# Substitutions in a minibinder against an iron-only hydrogenase system regulator

The surface covered by this minibinder was a largely hydrophobic face of a β-sheet, bordered by charged side chains, on a bacterial iron-only hydrogenase system regulator.

Target sequence: MEKRIGVVAILIQGRESVDQVNHILSSHNHIIQGRLGMPFRDKGVQVISLVVEGTTDQIGALTGPLGRLAGVQVKSVLTGYREDANENTEPS

Starting binder, 67 residues: NEEEEEEEIERILFMGMLVVLSRLLYAWRQGGGFISREDLRELIEEMMREVKNEEMREMLREMLEEL

Folding the sequences together gives this model.
């Protein structure tokens, strides 16, 4: 089981997808450690920034659907894979 | 043009990520237990590898120096 910490930025243009973004975030609340919203009124966009903790699959299950929404763009960075010296039974 | 618009989007996303990183750095300095110094370093270094703008990369390098 690989756990990573990630920073995710979600740019939302307009209001078409805002409800869907909120639903997706609610569905993945268990991996979200913190979030901040930032309006950029001069540009007609807002950014939601997240700190997440989870496996690559869990984080991808959040970022993938967000990136498919109209007017929504997602960027993320994750910590590297962490190995524990005493875990020798991980599936391979 | 598409290059200029793409660069502006990257700048906005970078600012969003930078704000969160700054909050994490502050929490780490206050003795918060959630994120380690090593995790912060890795996040900042991953961002440095992904940004193409040297000004943005220098901002991230300065954050690393505060660790």
């Amino acid at each position: 089981m690989e756990k990573r910490i990630g920073v995710v930025a979600i740019l939302i243009q307009g209001r078409e997808s805002v409800d869907q973004v909120n639903h997706i975030l609610s569905s993945h609340n268990h991996i979200i450690q913190g979030r901040l919203g930032m309006p950029f009124r001069d540009k007609g966009v807002q950014v939601i920034s997240l700190v997440v903790e989870g496996t690559t699959d869990q984080i991808g299950a959040l970022t993938g659907p967000l990136g498919r929404l109209a007017g929504v763009q997602v960027k993320s960075v994750l910590t590297g894979y962490r190995e524990d010296a005493n875990e020798n039974t991980e599936p391979s | 043009n598409e290059e200029e618009e793409e660069e502006e989007i990257e700048r906005i996303l970078f600012m969003g990520m930078l704000v969160v990183l700054s909050r994490l750095l502050y929490a780490w300095r206050q003795g918060g237990g959630f994120i380690s110094r090593e995790d912060l370093r890795e996040l900042i270094e991953e961002m440095m590898r992904e940004v193409k703008n040297e000004e943005m990369r220098e901002m991230l390098r300065e954050m690393l120096e505060e660790l």

The binder's first helix lay across target V7, A9, L11, M38 and F40, with a hydrogen bond from the backbone of binder G16 to target S49. The following loop reached target I5, Q33 and V51, and the second helix ran beside target V77 and T79.

All structures and effects on binding here came from computational prediction, so they are plausible estimates rather than measurements. A script made each design by altering the parent sequence, meaning the best one so far.

## I12M

Binder I12, on the first helix, sat among target L11, F40, K43 and V45. Replacing it with methionine was predicted to be helpful, and the substitution was kept. Methionine met the same neighbours, so its longer, unbranched chain may simply have fitted them more comfortably.

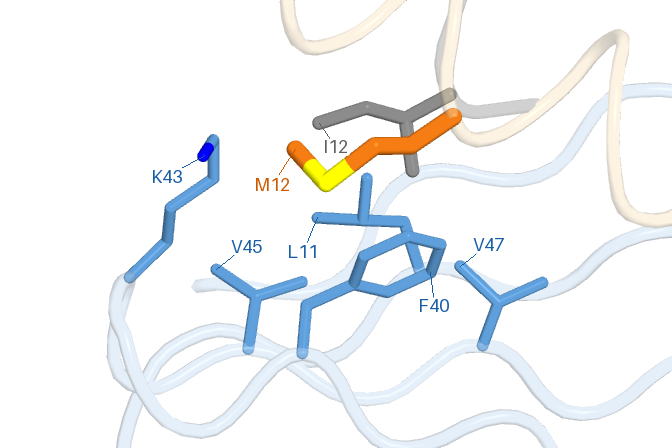
I12M, with the old side chain in gray, the new one in orange, and target L11, F40, K43 and V45 in blue. Dashes in these pictures mark polar contacts in a single prediction; only those that persist from model to model count as bonds in the text.

## M17F

Phenylalanine replaced first-helix M17, which spanned target V7, A9, K75, S76 and V77. This design was predicted to bind more weakly and was dropped. The ring kept V7, A9 and K75 but lost S76 and V77, probably because it could not follow the sheet as a flexible chain could.

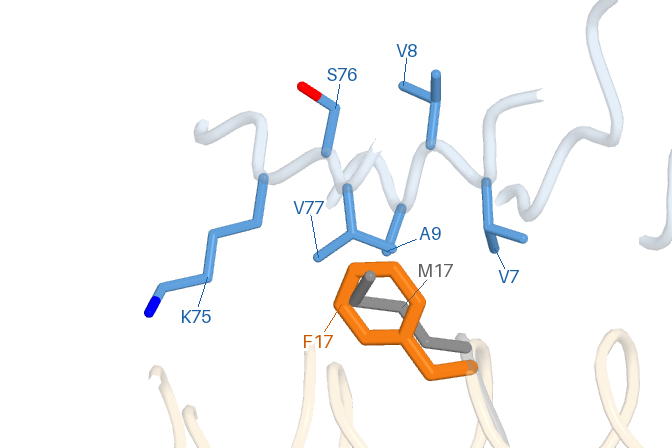
M17F beside target V7, A9, K75, S76 and V77.

## E8K and L21V

In the first helix, E8 formed a salt bridge with target K43, while L21 grazed target V7. Together the substitutions were predicted to be harmful, and neither was kept. K8 found no stable partner, V21 still grazed V7, and contacts elsewhere with target L11, L78 and T79 were lost. Putting like charges together was a plausible cause, though it was not tested alone.

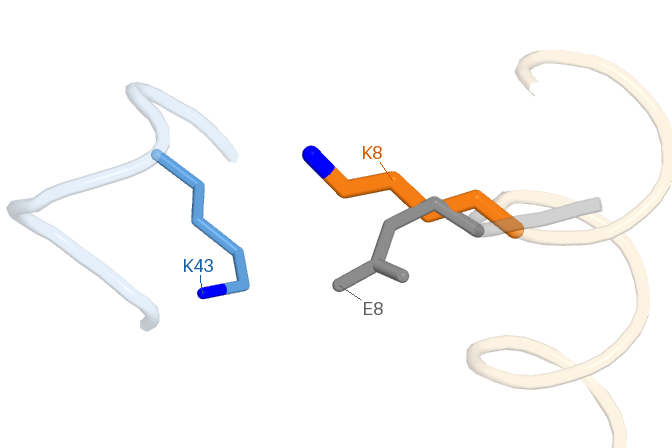
E8K near target K43.

## F34V

Binder F34, in the loop, rested against target I5, Q33 and V51. With valine there, predicted binding weakened, so phenylalanine stayed. Valine only brushed I5, and neighbouring binder I35 lost its own contact with that residue. The side chain was probably too small to seat the loop.

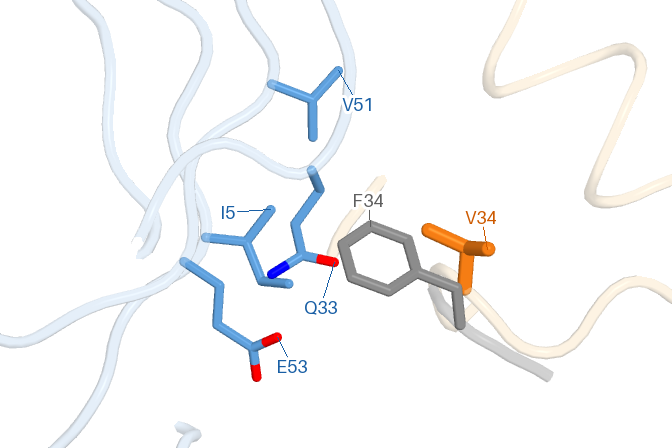
F34V with target I5, Q33, V51 and E53.

## L13I and V20I

Two first-helix residues became isoleucine: L13, which touched target A9, I10 and L11, and V20, which touched target V7 and S49. The design was predicted to bind more tightly and became the parent sequence. I13 met target L11 and K75, while I20 added target L36, L50 and V51. Better coverage of the sheet by the extra carbon at position 20 could explain the gain, but either substitution may have contributed.

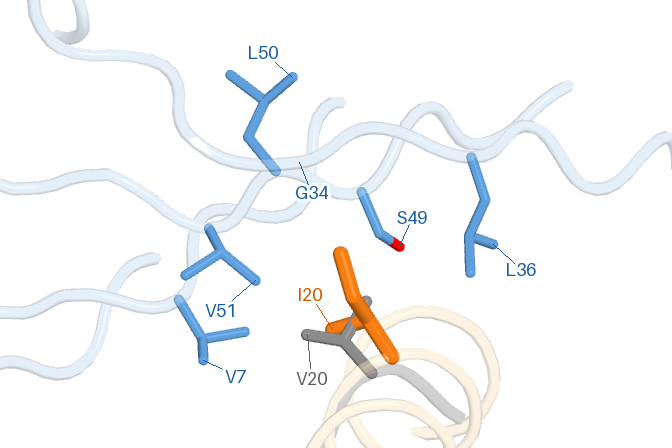
V20I among target V7, L36, S49, L50 and V51.

## M12V

Binder M12, still against target L11, F40, K43 and V45, was shortened to valine. The change was predicted to be harmful and was discarded. Valine no longer reached V45, and binder I20 lost target L36, suggesting that this site favored a longer side chain.

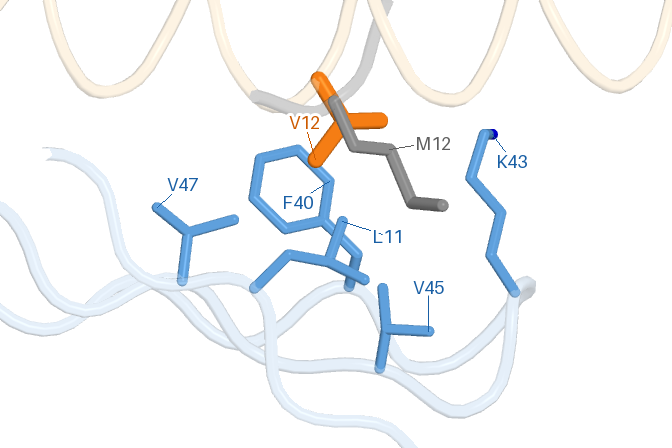
M12V facing target L11, F40, K43 and V45.

## I9N

Asparagine replaced I9, a first-helix residue touching target L11. This was predicted to be harmless but offered no gain, so the parent sequence stood. Asparagine also touched L11, and the contact apparently did not require a hydrophobic side chain.

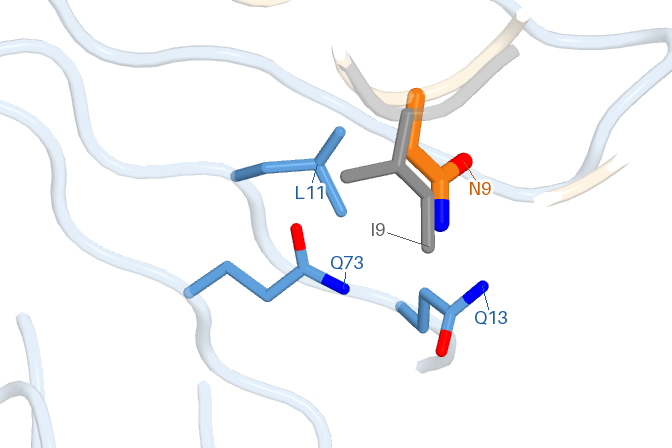
I9N near target L11, Q13 and Q73.

## V19T and M47V

First-helix V19 lay against target L36 and M38, and second-helix M47 against target V77. The paired substitutions were predicted to be helpful, and both were carried forward. Each new residue kept its predecessor's partners. Elsewhere, binder E8, I13 and F14 gained target K43, A9 and K75, respectively, while binder I20, D39 and L43 lost target V7, T79 and V77. The helices may have settled differently, but the contacts did not single out a cause.

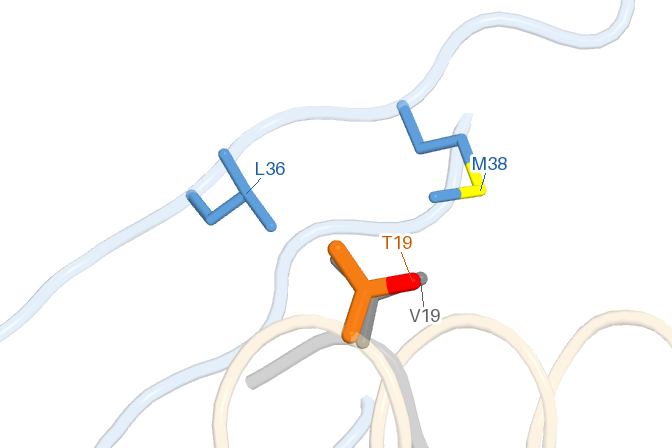
V19T against target L36 and M38.

## L24H

Binder L24, on the first helix, covered target V51. Histidine in its place was predicted to weaken binding and was not adopted. It still touched V51, as binder I35 now did, but binder F34 lost target Q33 and V51, and binder L21 lost target V7. The polar ring probably disturbed the hydrophobic packing between helix, loop and sheet.

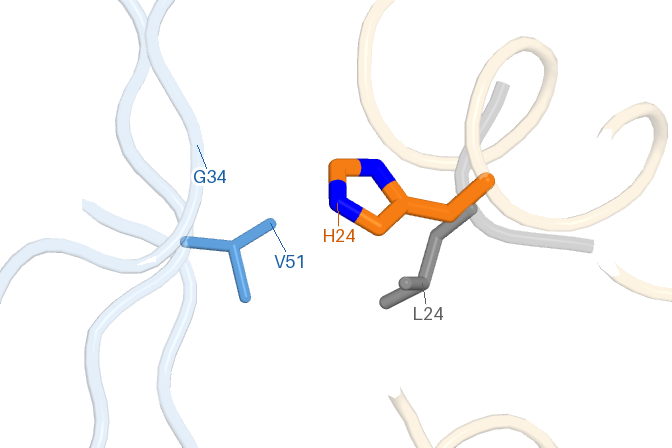
L24H beside target G34 and V51.

## I13L and E50I

Binder I13, touching target A9, L11 and K75, reverted to leucine, while isoleucine replaced second-helix E50, which formed a salt bridge with K75. Predicted binding was about the same, and the parent sequence was retained. L13 added target I10, whereas I50 gave up the bridge and only skimmed target V77. New second-helix contacts along target V77 to T79 may have offset the losses.

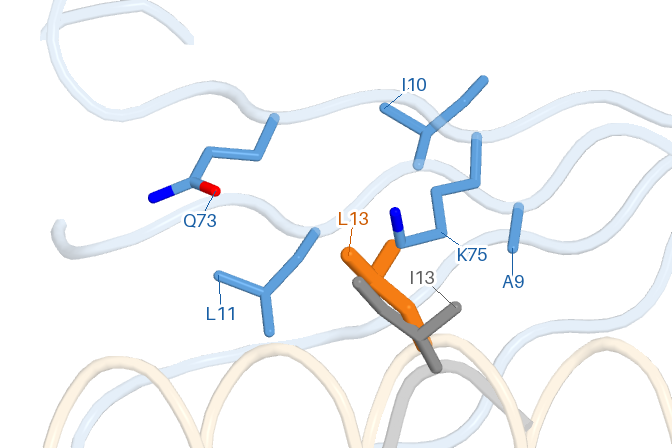
I13L with target A9, I10, L11 and K75.

## I35L and N53A

Both substitutions fell in binder loops, where I35 touched target I5 and N53 had no consistent partner. The pair was predicted to be harmless, though it was not kept. L35 still met I5 and A53 stayed off the target, as might be expected of one conservative change and one outside the interface.

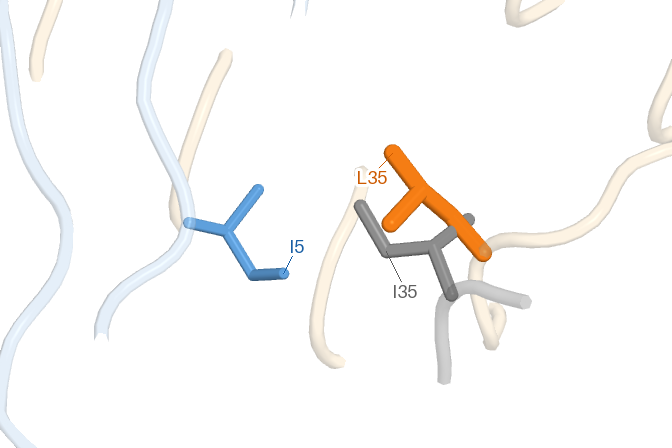
I35L next to target I5.

## T19L and L43Y

Binder T19 touched target L36 and M38, and second-helix L43 nestled against target I5, G6, V7 and T79. Enlarging both was predicted to be very harmful, and the design was dropped. No reliable bound arrangement emerged, leaving no contacts to interpret. Tyrosine may have been too bulky so close to the sheet, but leucine at position 19 could also have contributed.

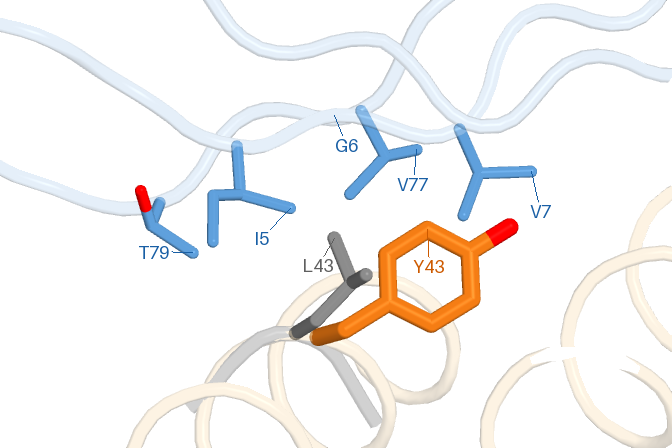
L43Y, with the variant laid onto the earlier design's pose, near target I5, G6, V7 and T79.

## I9R

Binder I9, beside target L11, was changed to arginine. The predicted effect was neutral, so isoleucine remained. Arginine preserved the L11 contact, just as asparagine had, suggesting a rim position where polar groups could escape into solvent.

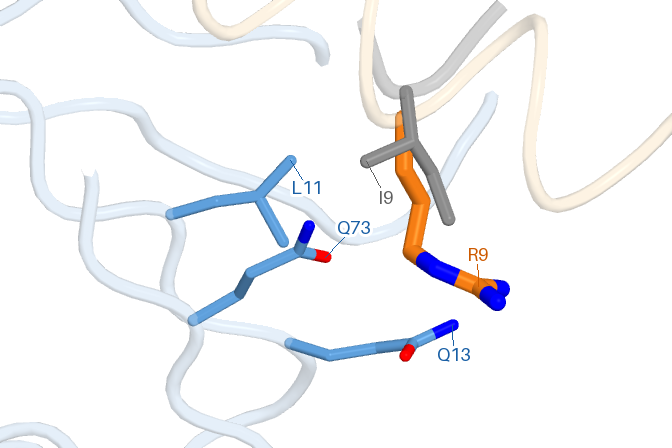
I9R alongside target L11, Q13 and Q73.

## F14Y and F34I

First-helix F14 leaned on target K75, and loop residue F34 covered target I5, Q33, V51 and E53. Substituting both was predicted to be harmless, leaving the parent sequence in place. Y14 kept K75, while I34 retained only Q33. The contacts did not explain this tolerance; perhaps isoleucine supplied bulk that valine lacked, or tyrosine compensated.

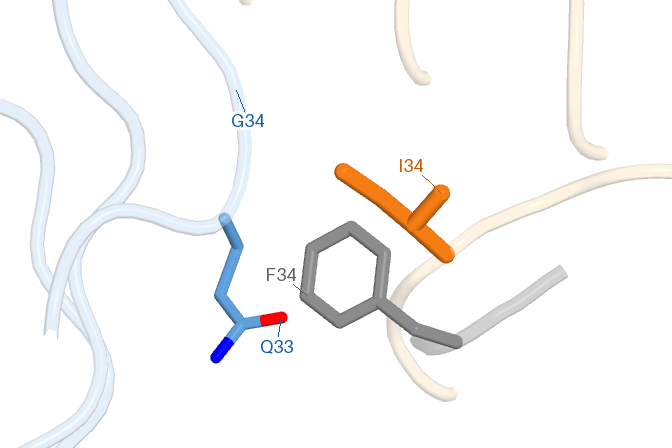
F34I, with the old binder laid onto the new pose, beside target Q33 and G34.

## F34G and V47K

Glycine removed the binder F34 ring from target I5, Q33, V51 and E53, while lysine replaced binder V47 against target V77. The design was predicted to bind far more weakly and was discarded. It could not be placed on the target with any certainty. A looser loop, a charge facing hydrophobic surface, or both could have been responsible.

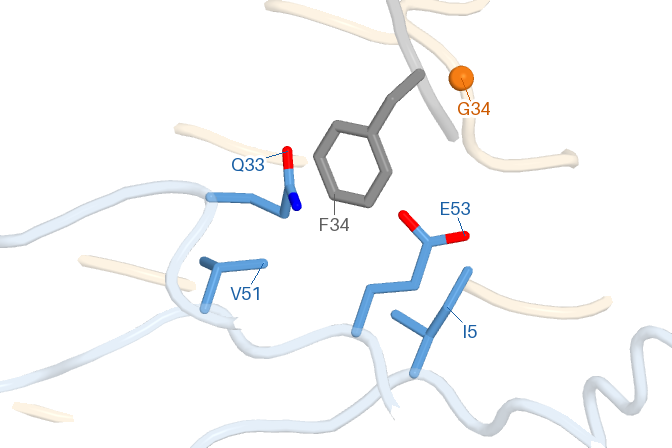
F34G opposite target I5, Q33, V51 and E53.

## E8W and M12E

Binder E8 touched target K43, and binder M12 occupied the patch formed by target L11, F40, K43 and V45. These substitutions were predicted to be harmful and were not retained. W8 reached V45, while E12 left the patch for a salt bridge with target R41. That bridge probably did not repay the lost hydrophobic contact, although tryptophan's share was unresolved.

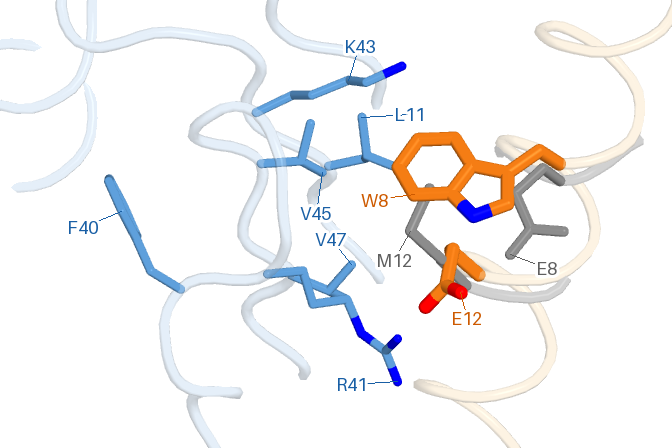
M12E and E8W with target L11, F40, R41, K43 and V45.

## M12I and E50D

Binder M12, in that same patch, reverted to isoleucine, and binder E50, paired with target K75, was shortened to aspartate. Weaker binding was predicted, so the parent sequence stood. I12 kept methionine's partners and D50 kept the salt bridge, while contacts shifted elsewhere. Methionine's earlier advantage over isoleucine pointed to position 12, without excluding a cost from aspartate.

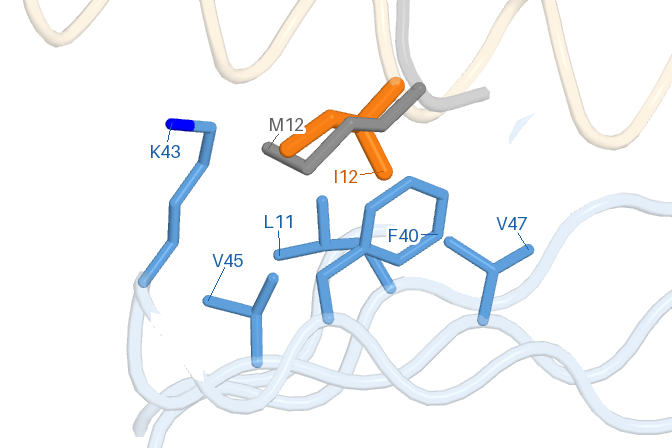
M12I among target L11, F40, K43 and V45.

## The best design and the target's preferences

The best design carried I12M, L13I, V19T, V20I and M47V. It was predicted to bind far more tightly than the starting binder, with a confidently modelled interface.

Final sequence: NEEEEEEEIERMIFMGMLTILSRLLYAWRQGGGFISREDLRELIEEVMREVKNEEMREMLREMLEEL

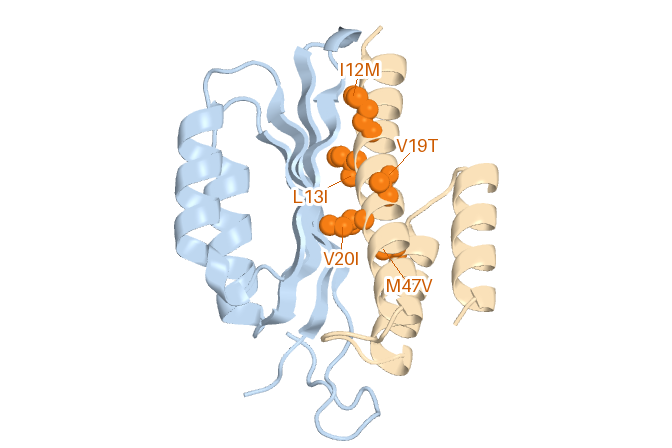
The final complex, with the target in pale blue, the binder in pale orange, and side chains that differ from the start as orange spheres.

The predictions favored hydrophobic side chains shaped to the sheet. On the binder's first helix, that meant flexible methionine at position 12, against target L11, F40 and V45, and at position 17, between target V7 and V77. Leucine suited position 24, over target V51. Isoleucines at 13 and 20 were favored as a pair, as were T19 and V47. Binder G16 kept its backbone hydrogen bond to target S49 but was never varied.

Around target I5, the interface relied on binder F34, I35 and L43, with position 34 appearing to need hydrophobic bulk, though not necessarily a ring. The rim was more forgiving: binder position 9 accepted polar side chains, and the E50 salt bridge was dispensable when I13L accompanied its loss.

The predictions argued against β-branched residues at binder position 12, phenylalanine at 17, histidine at 24 and valine at 34. On the less direct evidence of paired substitutions, they also discouraged lysine opposite target K43, charge at binder positions 12 or 47, glycine at 34, and enlarging 19 and 43 together.